Design review of a minibinder against Mesorhizobium toxin CcdB

The starting design was an 80-residue minibinder that met toxin CcdB from Mesorhizobium with an N-terminal loop and two helices.

Target sequence: MARYDVFAGRVEGSYLLDVQSDLLDDFKTRVVIPLLPITMTPPPMRKLHPILEINGRKLIMATHLIATVPAKELGESRLNITRHHDDIVAALDMLFQGF

Starting design: SDYPDFDEKGIDRALEFLEVNAEKVRANRDEPEAPEIARLYLSFLDFYVKMFRKKGRADLVERNRERIERIRRALQEIIQ

The interface centred on the target's proline-rich loop, Thr41 to Arg46. The binder's Tyr3, Pro4 and Asp5 lay along that loop, and Phe17 met it from the first helix. The second helix contributed Phe44, Phe47, Tyr48 and Met51, while its Glu33, Glu36 and Ile37 reached the target's Arg10 to Glu12. Every structure and binding outcome here was computed by a prediction model, and none was measured. Each step changed the best design so far, called the incumbent.

Step 1. Ser43Gly changed a second-helix residue that only grazed the target's His64 and Leu65. The short version: likely better binding. Gly43 grazed the same residues, so the contacts did not explain the gain, though losing the side chain may have eased a close approach. The change was carried forward.

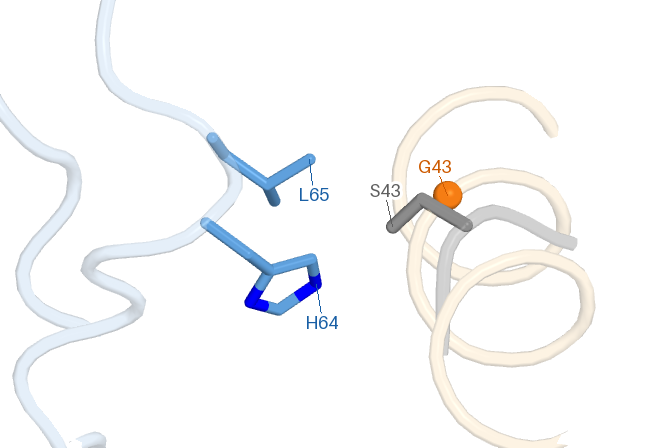
Ser43Gly beside the target's His64 and Leu65, with the old side chain gray, the new one orange and target residues blue. Throughout, dashed lines are the polar contacts of just the one model drawn; the discussion ignores those that don't recur across predictions.

Step 2. Asp2Glu, Ala14Ser and Phe17Trp came together. Asp2 had rested on the target's Ile51, Ala14 had brushed its Pro43, and Phe17 had covered its Met40, Thr41 and Pro42. Predicted affinity rose relative to the incumbent. Glu2 and Ser14 kept the old contacts and Trp17 extended to the target's Pro43, while the binder's Tyr41 lost a hydrogen bond to the target's Met40 backbone. A broader ring against the prolines was a plausible benefit, but its share was not isolated. All three changes were kept.

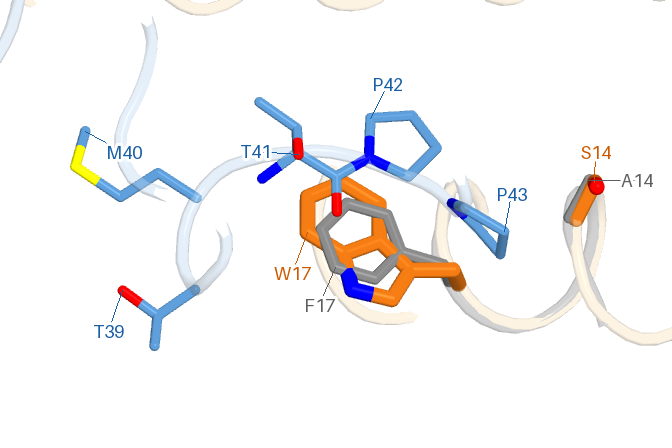
Phe17Trp and Ala14Ser beside the target's Thr39 to Pro43.

Step 3. Arg13Leu, Tyr48His and Met51Gly altered both helices. Arg13 had skimmed the target's Pro43, and Met51 had lain against its Met45. Tyr48 had rested on the target's Pro42 and hydrogen-bonded to the Pro43 backbone. This variant was predicted to bind far less tightly than the incumbent and was dropped. It could not be placed reliably on the target. Losing the tyrosine's reach and the methionine's nonpolar surface may both have mattered.

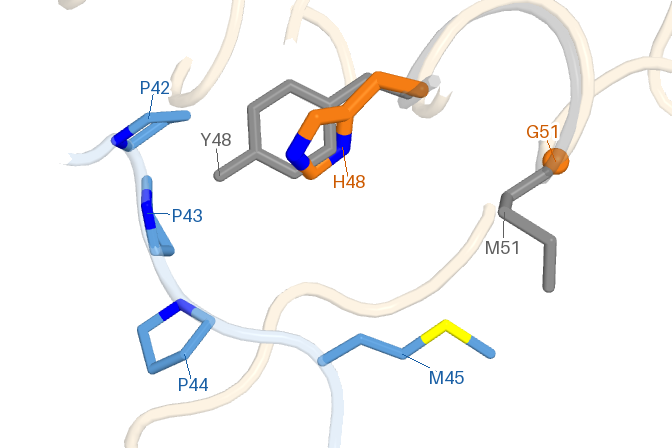
Tyr48His and Met51Gly near the target's Pro42 to Met45.

Step 4. Trp17Ile replaced the first-helix ring that spanned the target's Met40 to Pro43. The predicted strength of binding shrank sharply, and Trp17 stayed. No dependable binding geometry emerged. Hydrophobicity alone seemed insufficient here: proline rings sit well against flat aromatic faces, which phenylalanine and tryptophan offer and a short, branched isoleucine does not.

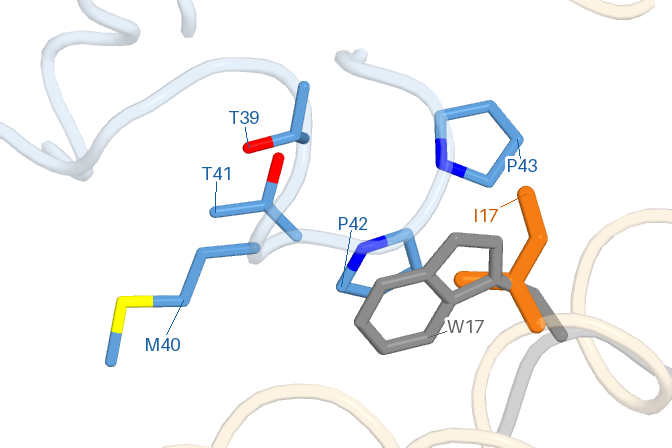
Trp17Ile beside the target's Thr39 to Pro43.

Step 5. Tyr41Met changed a second-helix residue by then in only marginal contact with the target's Met40. Against the incumbent, the variant roughly tied on predicted affinity and was not adopted. Met41 made no lasting contact, and the binder's Tyr3 lost its hold on the target's Ile51 and its hydrogen bonds to Arg46 and His49. Neither those interactions nor the ring at binder position 41 appeared essential.

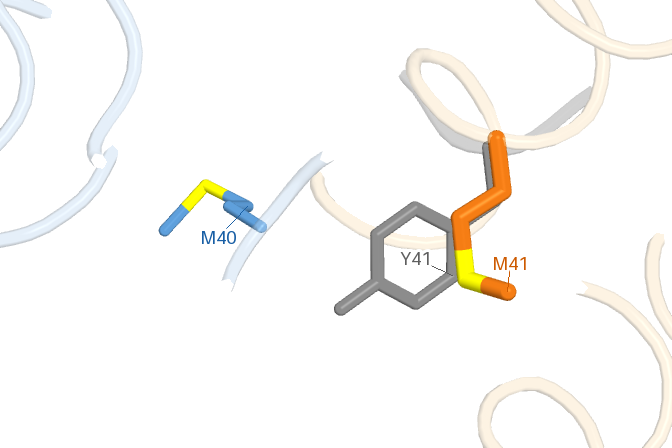
Tyr41Met near the target's Met40.

Step 6. Lys9Asp, Trp17Tyr and Phe52Leu were combined. Of the old residues, only Trp17 had touched the target consistently, along Met40 to Pro43. Computationally, this binder bound very unfavorably compared with the incumbent, and it was discarded. Its position on the target was uncertain. Tyrosine may have brought a poorly accommodated hydroxyl to the proline loop, but the other changes could equally have disturbed the binder's own fold.

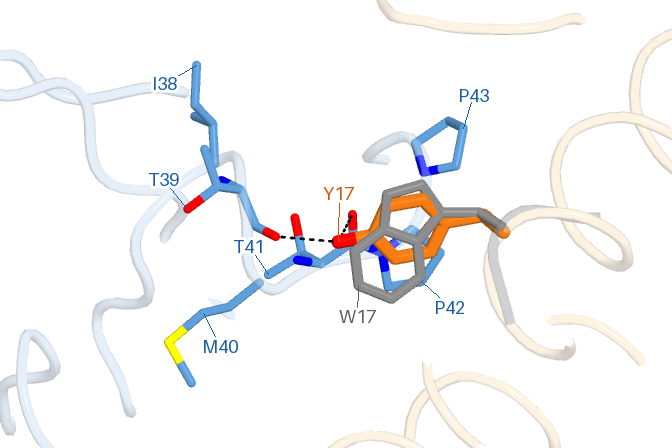
Trp17Tyr beside the target's Ile38 to Pro43.

Step 7. Ser1Asn changed the binder's first residue, which had lightly touched the target's Arg46. In short, binding was likely worse, so Ser1 remained. Asn1 had no stable contact, and the binder's Tyr3 lost the same interactions as in step 5. Since those losses had been tolerated there, the contacts gave no clear reason for this decline.

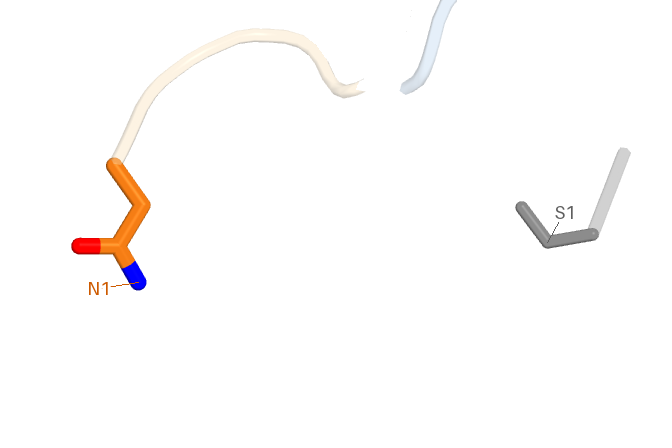
Ser1Asn, with the old binder laid onto the new pose and no target residue close enough to be drawn.

Step 8. Phe47His changed a second-helix ring seated among the target's Met45, Leu48, His49 and His64. Predicted affinity fell steeply, and the incumbent stood. His47 retained only the target's Leu48. The binder's Tyr3 also lost its backbone hydrogen bond to the target's Arg46, although Glu2 picked up the target's Ile38. The smaller, more polar ring probably filled this largely nonpolar site poorly.

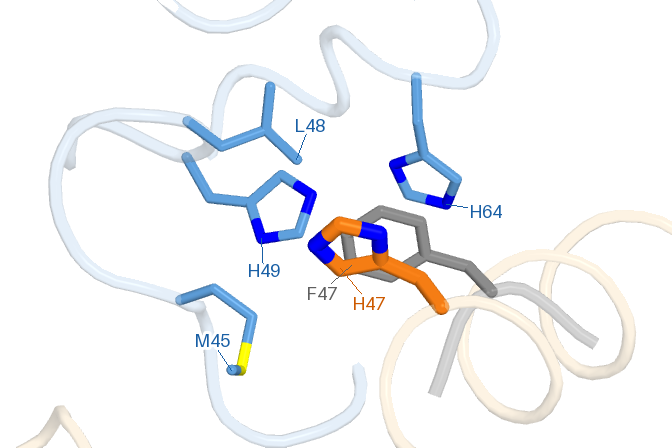
Phe47His among the target's Met45, Leu48, His49 and His64.

Step 9. Pro4Phe changed an N-terminal loop residue that had contacted only the target's Pro43. The variant was predicted to bind far more tightly than the incumbent. Phe4 lay across the target's Pro43, Pro44 and Met45, and its backbone hydrogen-bonded to the Pro44 backbone and to Arg46. The neighbouring Tyr3 gave up its bonds to the target's Arg46 and His49. The gain probably had two sources: a larger nonpolar face, and a backbone NH, which proline lacks. The change was carried forward.

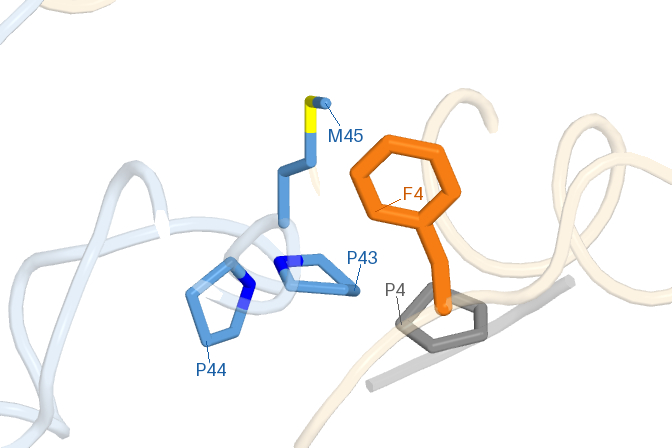
Pro4Phe beside the target's Pro43, Pro44 and Met45.

Step 10. Tyr3Lys replaced the loop ring lying against the target's Pro44, Met45, Arg46 and Ile51. Modelled binding weakened greatly, and Tyr3 was retained. Lys3 merely brushed the target's Arg46. The binder's Glu2 came off the target's Ile51, and Phe4 lost both its side-on contact with Pro44 and its bond to Arg46. Removing the ring apparently loosened the whole segment, perhaps aggravated by a positive charge beside the arginine.

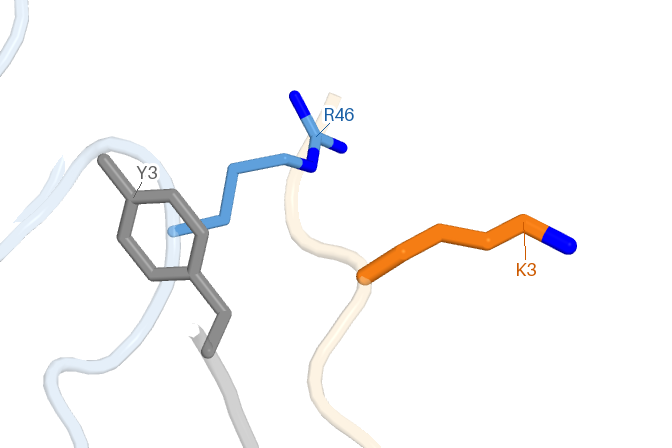
Tyr3Lys near the target's Arg46, with the old binder laid onto the new pose.

Step 11. Phe4Tyr, Asp5Phe and Phe47Tyr came together. Phe4 had covered the target's Pro43 to Met45, Asp5 had formed a salt bridge with its Arg46, and Phe47 had sat among its Met45, Leu48, His49 and His64. Against the incumbent, the variant lost heavily on predicted affinity and was set aside. Tyr4 kept its backbone bond to the target's Pro44 but lost nonpolar contact there and the bond to Arg46. Phe5 touched the target's Arg46 without pairing its charge, and Tyr47 lost its His49. A new hydrogen bond from Trp17 to the target's Thr41 backbone did not compensate. The missing salt bridge and either added hydroxyl were all possible causes.

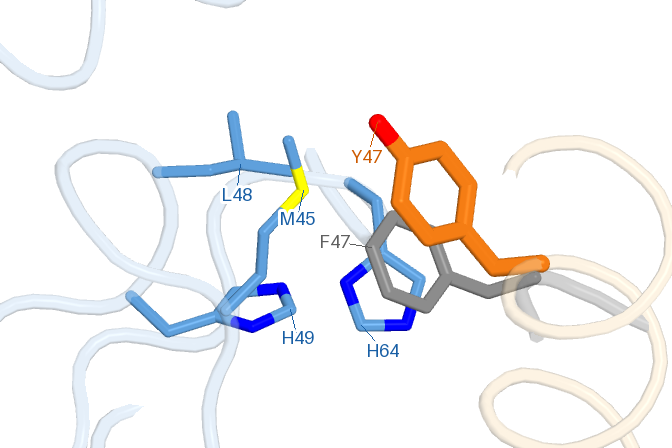
Phe47Tyr among the target's Met45, Leu48, His49 and His64.

Step 12. Phe44His changed a second-helix ring surrounded by the target's Leu36, Thr41, Pro42, Ala62 and His64. In the computation, this binder compared unfavorably with the incumbent, which stayed. His44 kept only the target's Pro42 and His64. The loss of the leucine, threonine and alanine contacts suggested a pocket better suited to a wholly nonpolar ring.

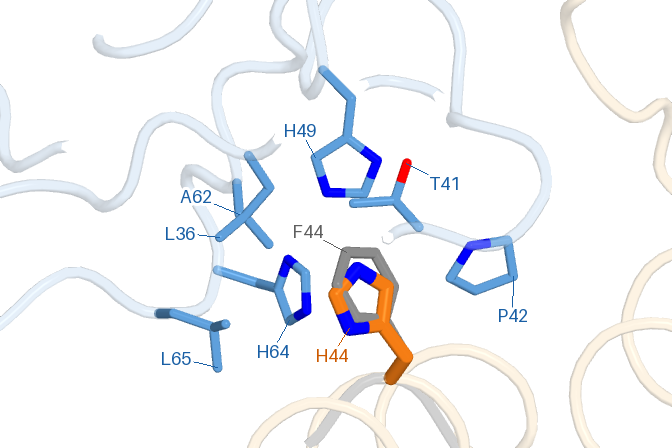
Phe44His among the target's Leu36, Thr41, Pro42, Ala62 and His64.

Step 13. Tyr3Gln, Arg13Asp and Ile37Leu were combined. Tyr3 had contacted the target's Pro44 to Arg46 and Ile51, Arg13 its Pro43, and Ile37 its Val11. In brief, binding was likely worse, and none was kept. Gln3 hydrogen-bonded to the target's Arg46 and His49 but left Met45 and Ile51. Asp13 only skimmed the target's Pro43, and Leu37 shifted to its Met40. Elsewhere the binder's Trp17 and Leu40 gained contacts, while Phe47 lost the target's His49. The new polar bonds may not have repaid the lost nonpolar cover, though the changes could not be separated here.

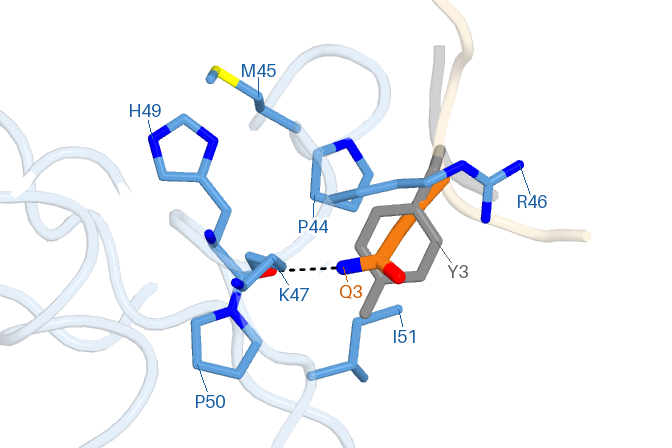
Tyr3Gln beside the target's Pro44 to Lys47 and His49 to Ile51.

Step 14. Arg13Ser shortened a first-helix side chain that leaned on the target's Pro43. Predicted affinity stayed about level, and the incumbent was unchanged. Ser13 hardly reached that proline, while the binder's Ser1 and Trp17 gained hydrogen bonds to the target's Arg46 and Thr41 backbone, respectively. The arginine's contact seemed dispensable, making its replacement a less likely cause of the declines in steps 3 and 13.

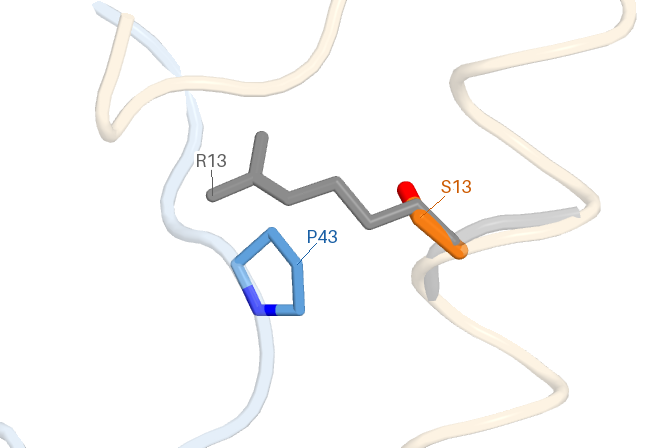
Arg13Ser near the target's Pro43.

Step 15. Tyr3His, Tyr41Lys and Phe44Leu were made together. Tyr3 had lain along the target's Pro44 to Arg46 and Ile51, Tyr41 had grazed its Met40, and Phe44 had filled the pocket between its Leu36 and His64. The variant was expected to bind much less tightly than the incumbent and was dropped. No trustworthy complex was obtained. Earlier single changes made binder positions 3 and 44 the likelier causes, although lysine at 41 was never tested alone.

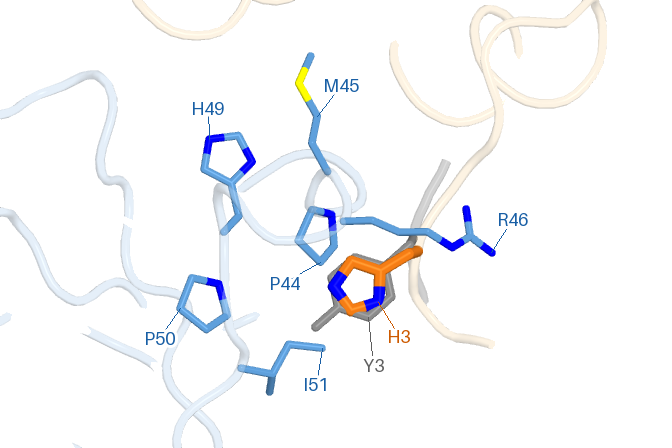
Tyr3His beside the target's Pro44 to Arg46 and His49 to Ile51.

Step 16. Tyr3Gln was tried alone, again replacing the ring against the target's Pro44, Met45, Arg46 and Ile51. The predicted strength of binding shrank, so Tyr3 stayed. Gln3 held the target's Pro44 and Arg46 but not Met45 or Ile51. New contacts from Trp17 to the target's Thr41 backbone and from Tyr48 to its His49 did not make up the difference. This change could thus have accounted for step 13. Neutral glutamine cost less than lysine, but neither seemed to replace the ring's nonpolar surface.

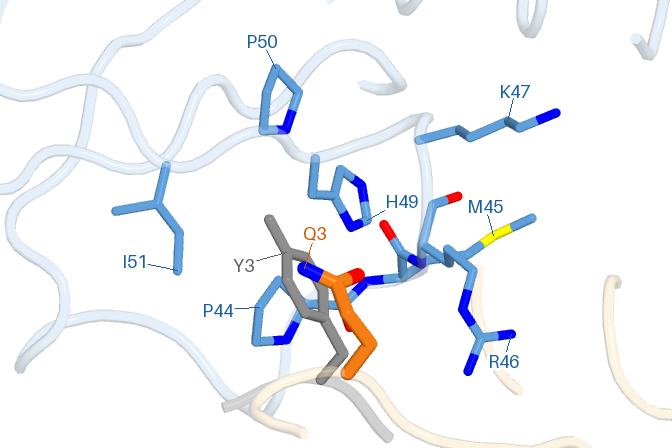
Tyr3Gln as a single change, beside the target's Pro44 to Lys47 and His49 to Ile51.

Step 17. Arg13Tyr, Glu33Gln and Phe44Tyr came together. Arg13 had touched the target's Pro43, and Phe44 its Leu36, Thr41, Pro42, Ala62 and His64. Glu33 had met the target's Val11 and Glu12, bonding to the latter's backbone despite their like charges. Against the incumbent, the variant lost on predicted affinity and was not kept. Tyr13 and Gln33 preserved the old contacts, with the like-charge pairing gone. Tyr44 lost the target's Leu36, which the binder's Leu40 picked up. A hydroxyl in the pocket may have been costly, echoing His44, but it was not tested alone.

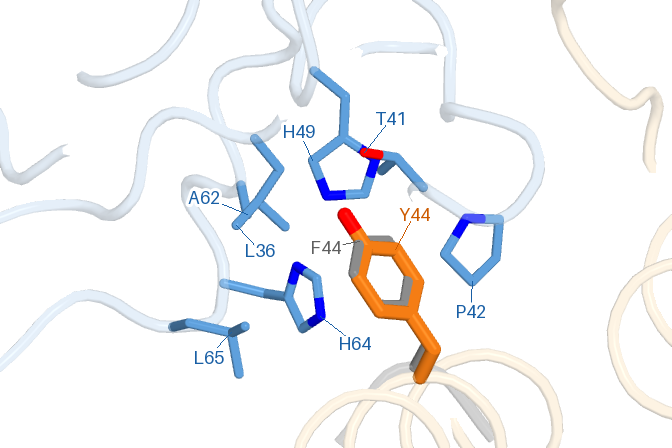
Phe44Tyr among the target's Leu36, Thr41, Pro42, Ala62 and His64.

Step 18. Tyr3Trp, Glu36Lys and Phe44Met were combined. Tyr3 had rested on the target's Pro44 to Arg46 and Ile51, Glu36 on its Arg10 and Val11, and Phe44 in the pocket beside its Leu36. Computationally, this binder fared far worse than the incumbent and was discarded. The model found no convincing placement. An oversized ring at position 3, a lysine near the target's Arg10 and a flexible chain in the pocket could each have contributed.

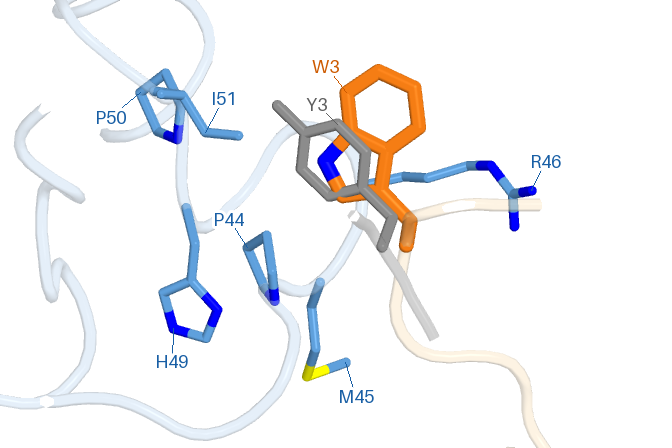
Tyr3Trp beside the target's Pro44 to Arg46 and His49 to Ile51.

Step 19. Glu2Asp restored the original loop residue where Glu2 had touched the target's Ile51. The short version: likely no change, and Glu2 remained. Asp2 made the same contact, so side-chain length seemed unimportant. This suggested that the gain in step 2 had come from Phe17Trp, Ala14Ser or both.

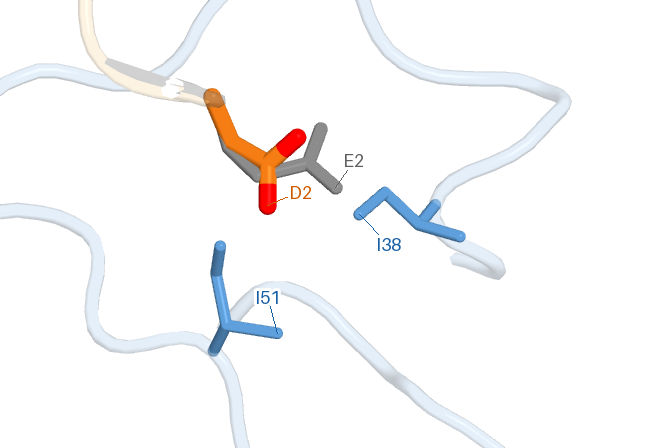
Glu2Asp near the target's Ile38 and Ile51.

The best design was the incumbent from step 9, carrying Asp2Glu, Pro4Phe, Ala14Ser, Phe17Trp and Ser43Gly. Its interface was modelled with confidence, and it was predicted to bind far better than the start.

Final design: SEYFDFDEKGIDRSLEWLEVNAEKVRANRDEPEAPEIARLYLGFLDFYVKMFRKKGRADLVERNRERIERIRRALQEIIQ

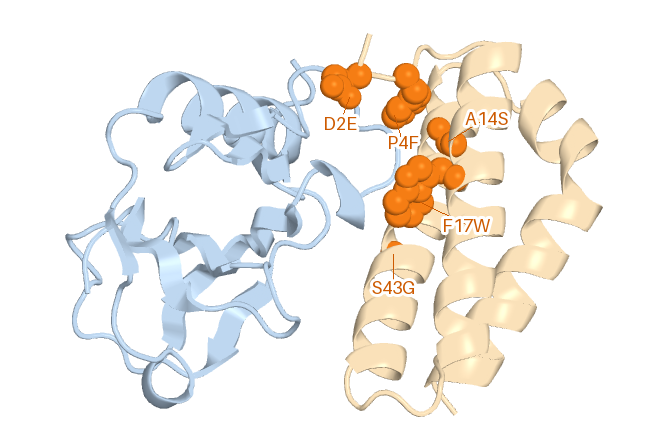
The whole final complex, with the target pale blue, the binder pale orange and the side chains that differ from the start as orange spheres.

Against this target, the predictions favored aromatic rings around the proline-rich loop. On the binder, that meant tyrosine at 3, reaching the target's Met45 and Ile51; phenylalanine at 4, with a backbone free to bond to the target's Pro44; and a broad ring at 17, tryptophan in the best design, over the target's Met40 to Pro43. They also favored phenylalanine at both 44 and 47, in the adjoining sites by the target's Leu36 and Leu48, and glycine over serine at 43.

The binder's Asp5, paired with the target's Arg46, and its Tyr48 and Met51 looked worth keeping, although they were changed only in combination. Binder positions 2, 13 and 41 tolerated the single replacements tried. The predictions argued against proline at 4, lysine or glutamine at 3, isoleucine at 17, histidine at 44 or 47 and, for unclear reasons, asparagine at 1. Added hydrogen bonds elsewhere did not rescue variants that had lost the nonpolar cover of these rings.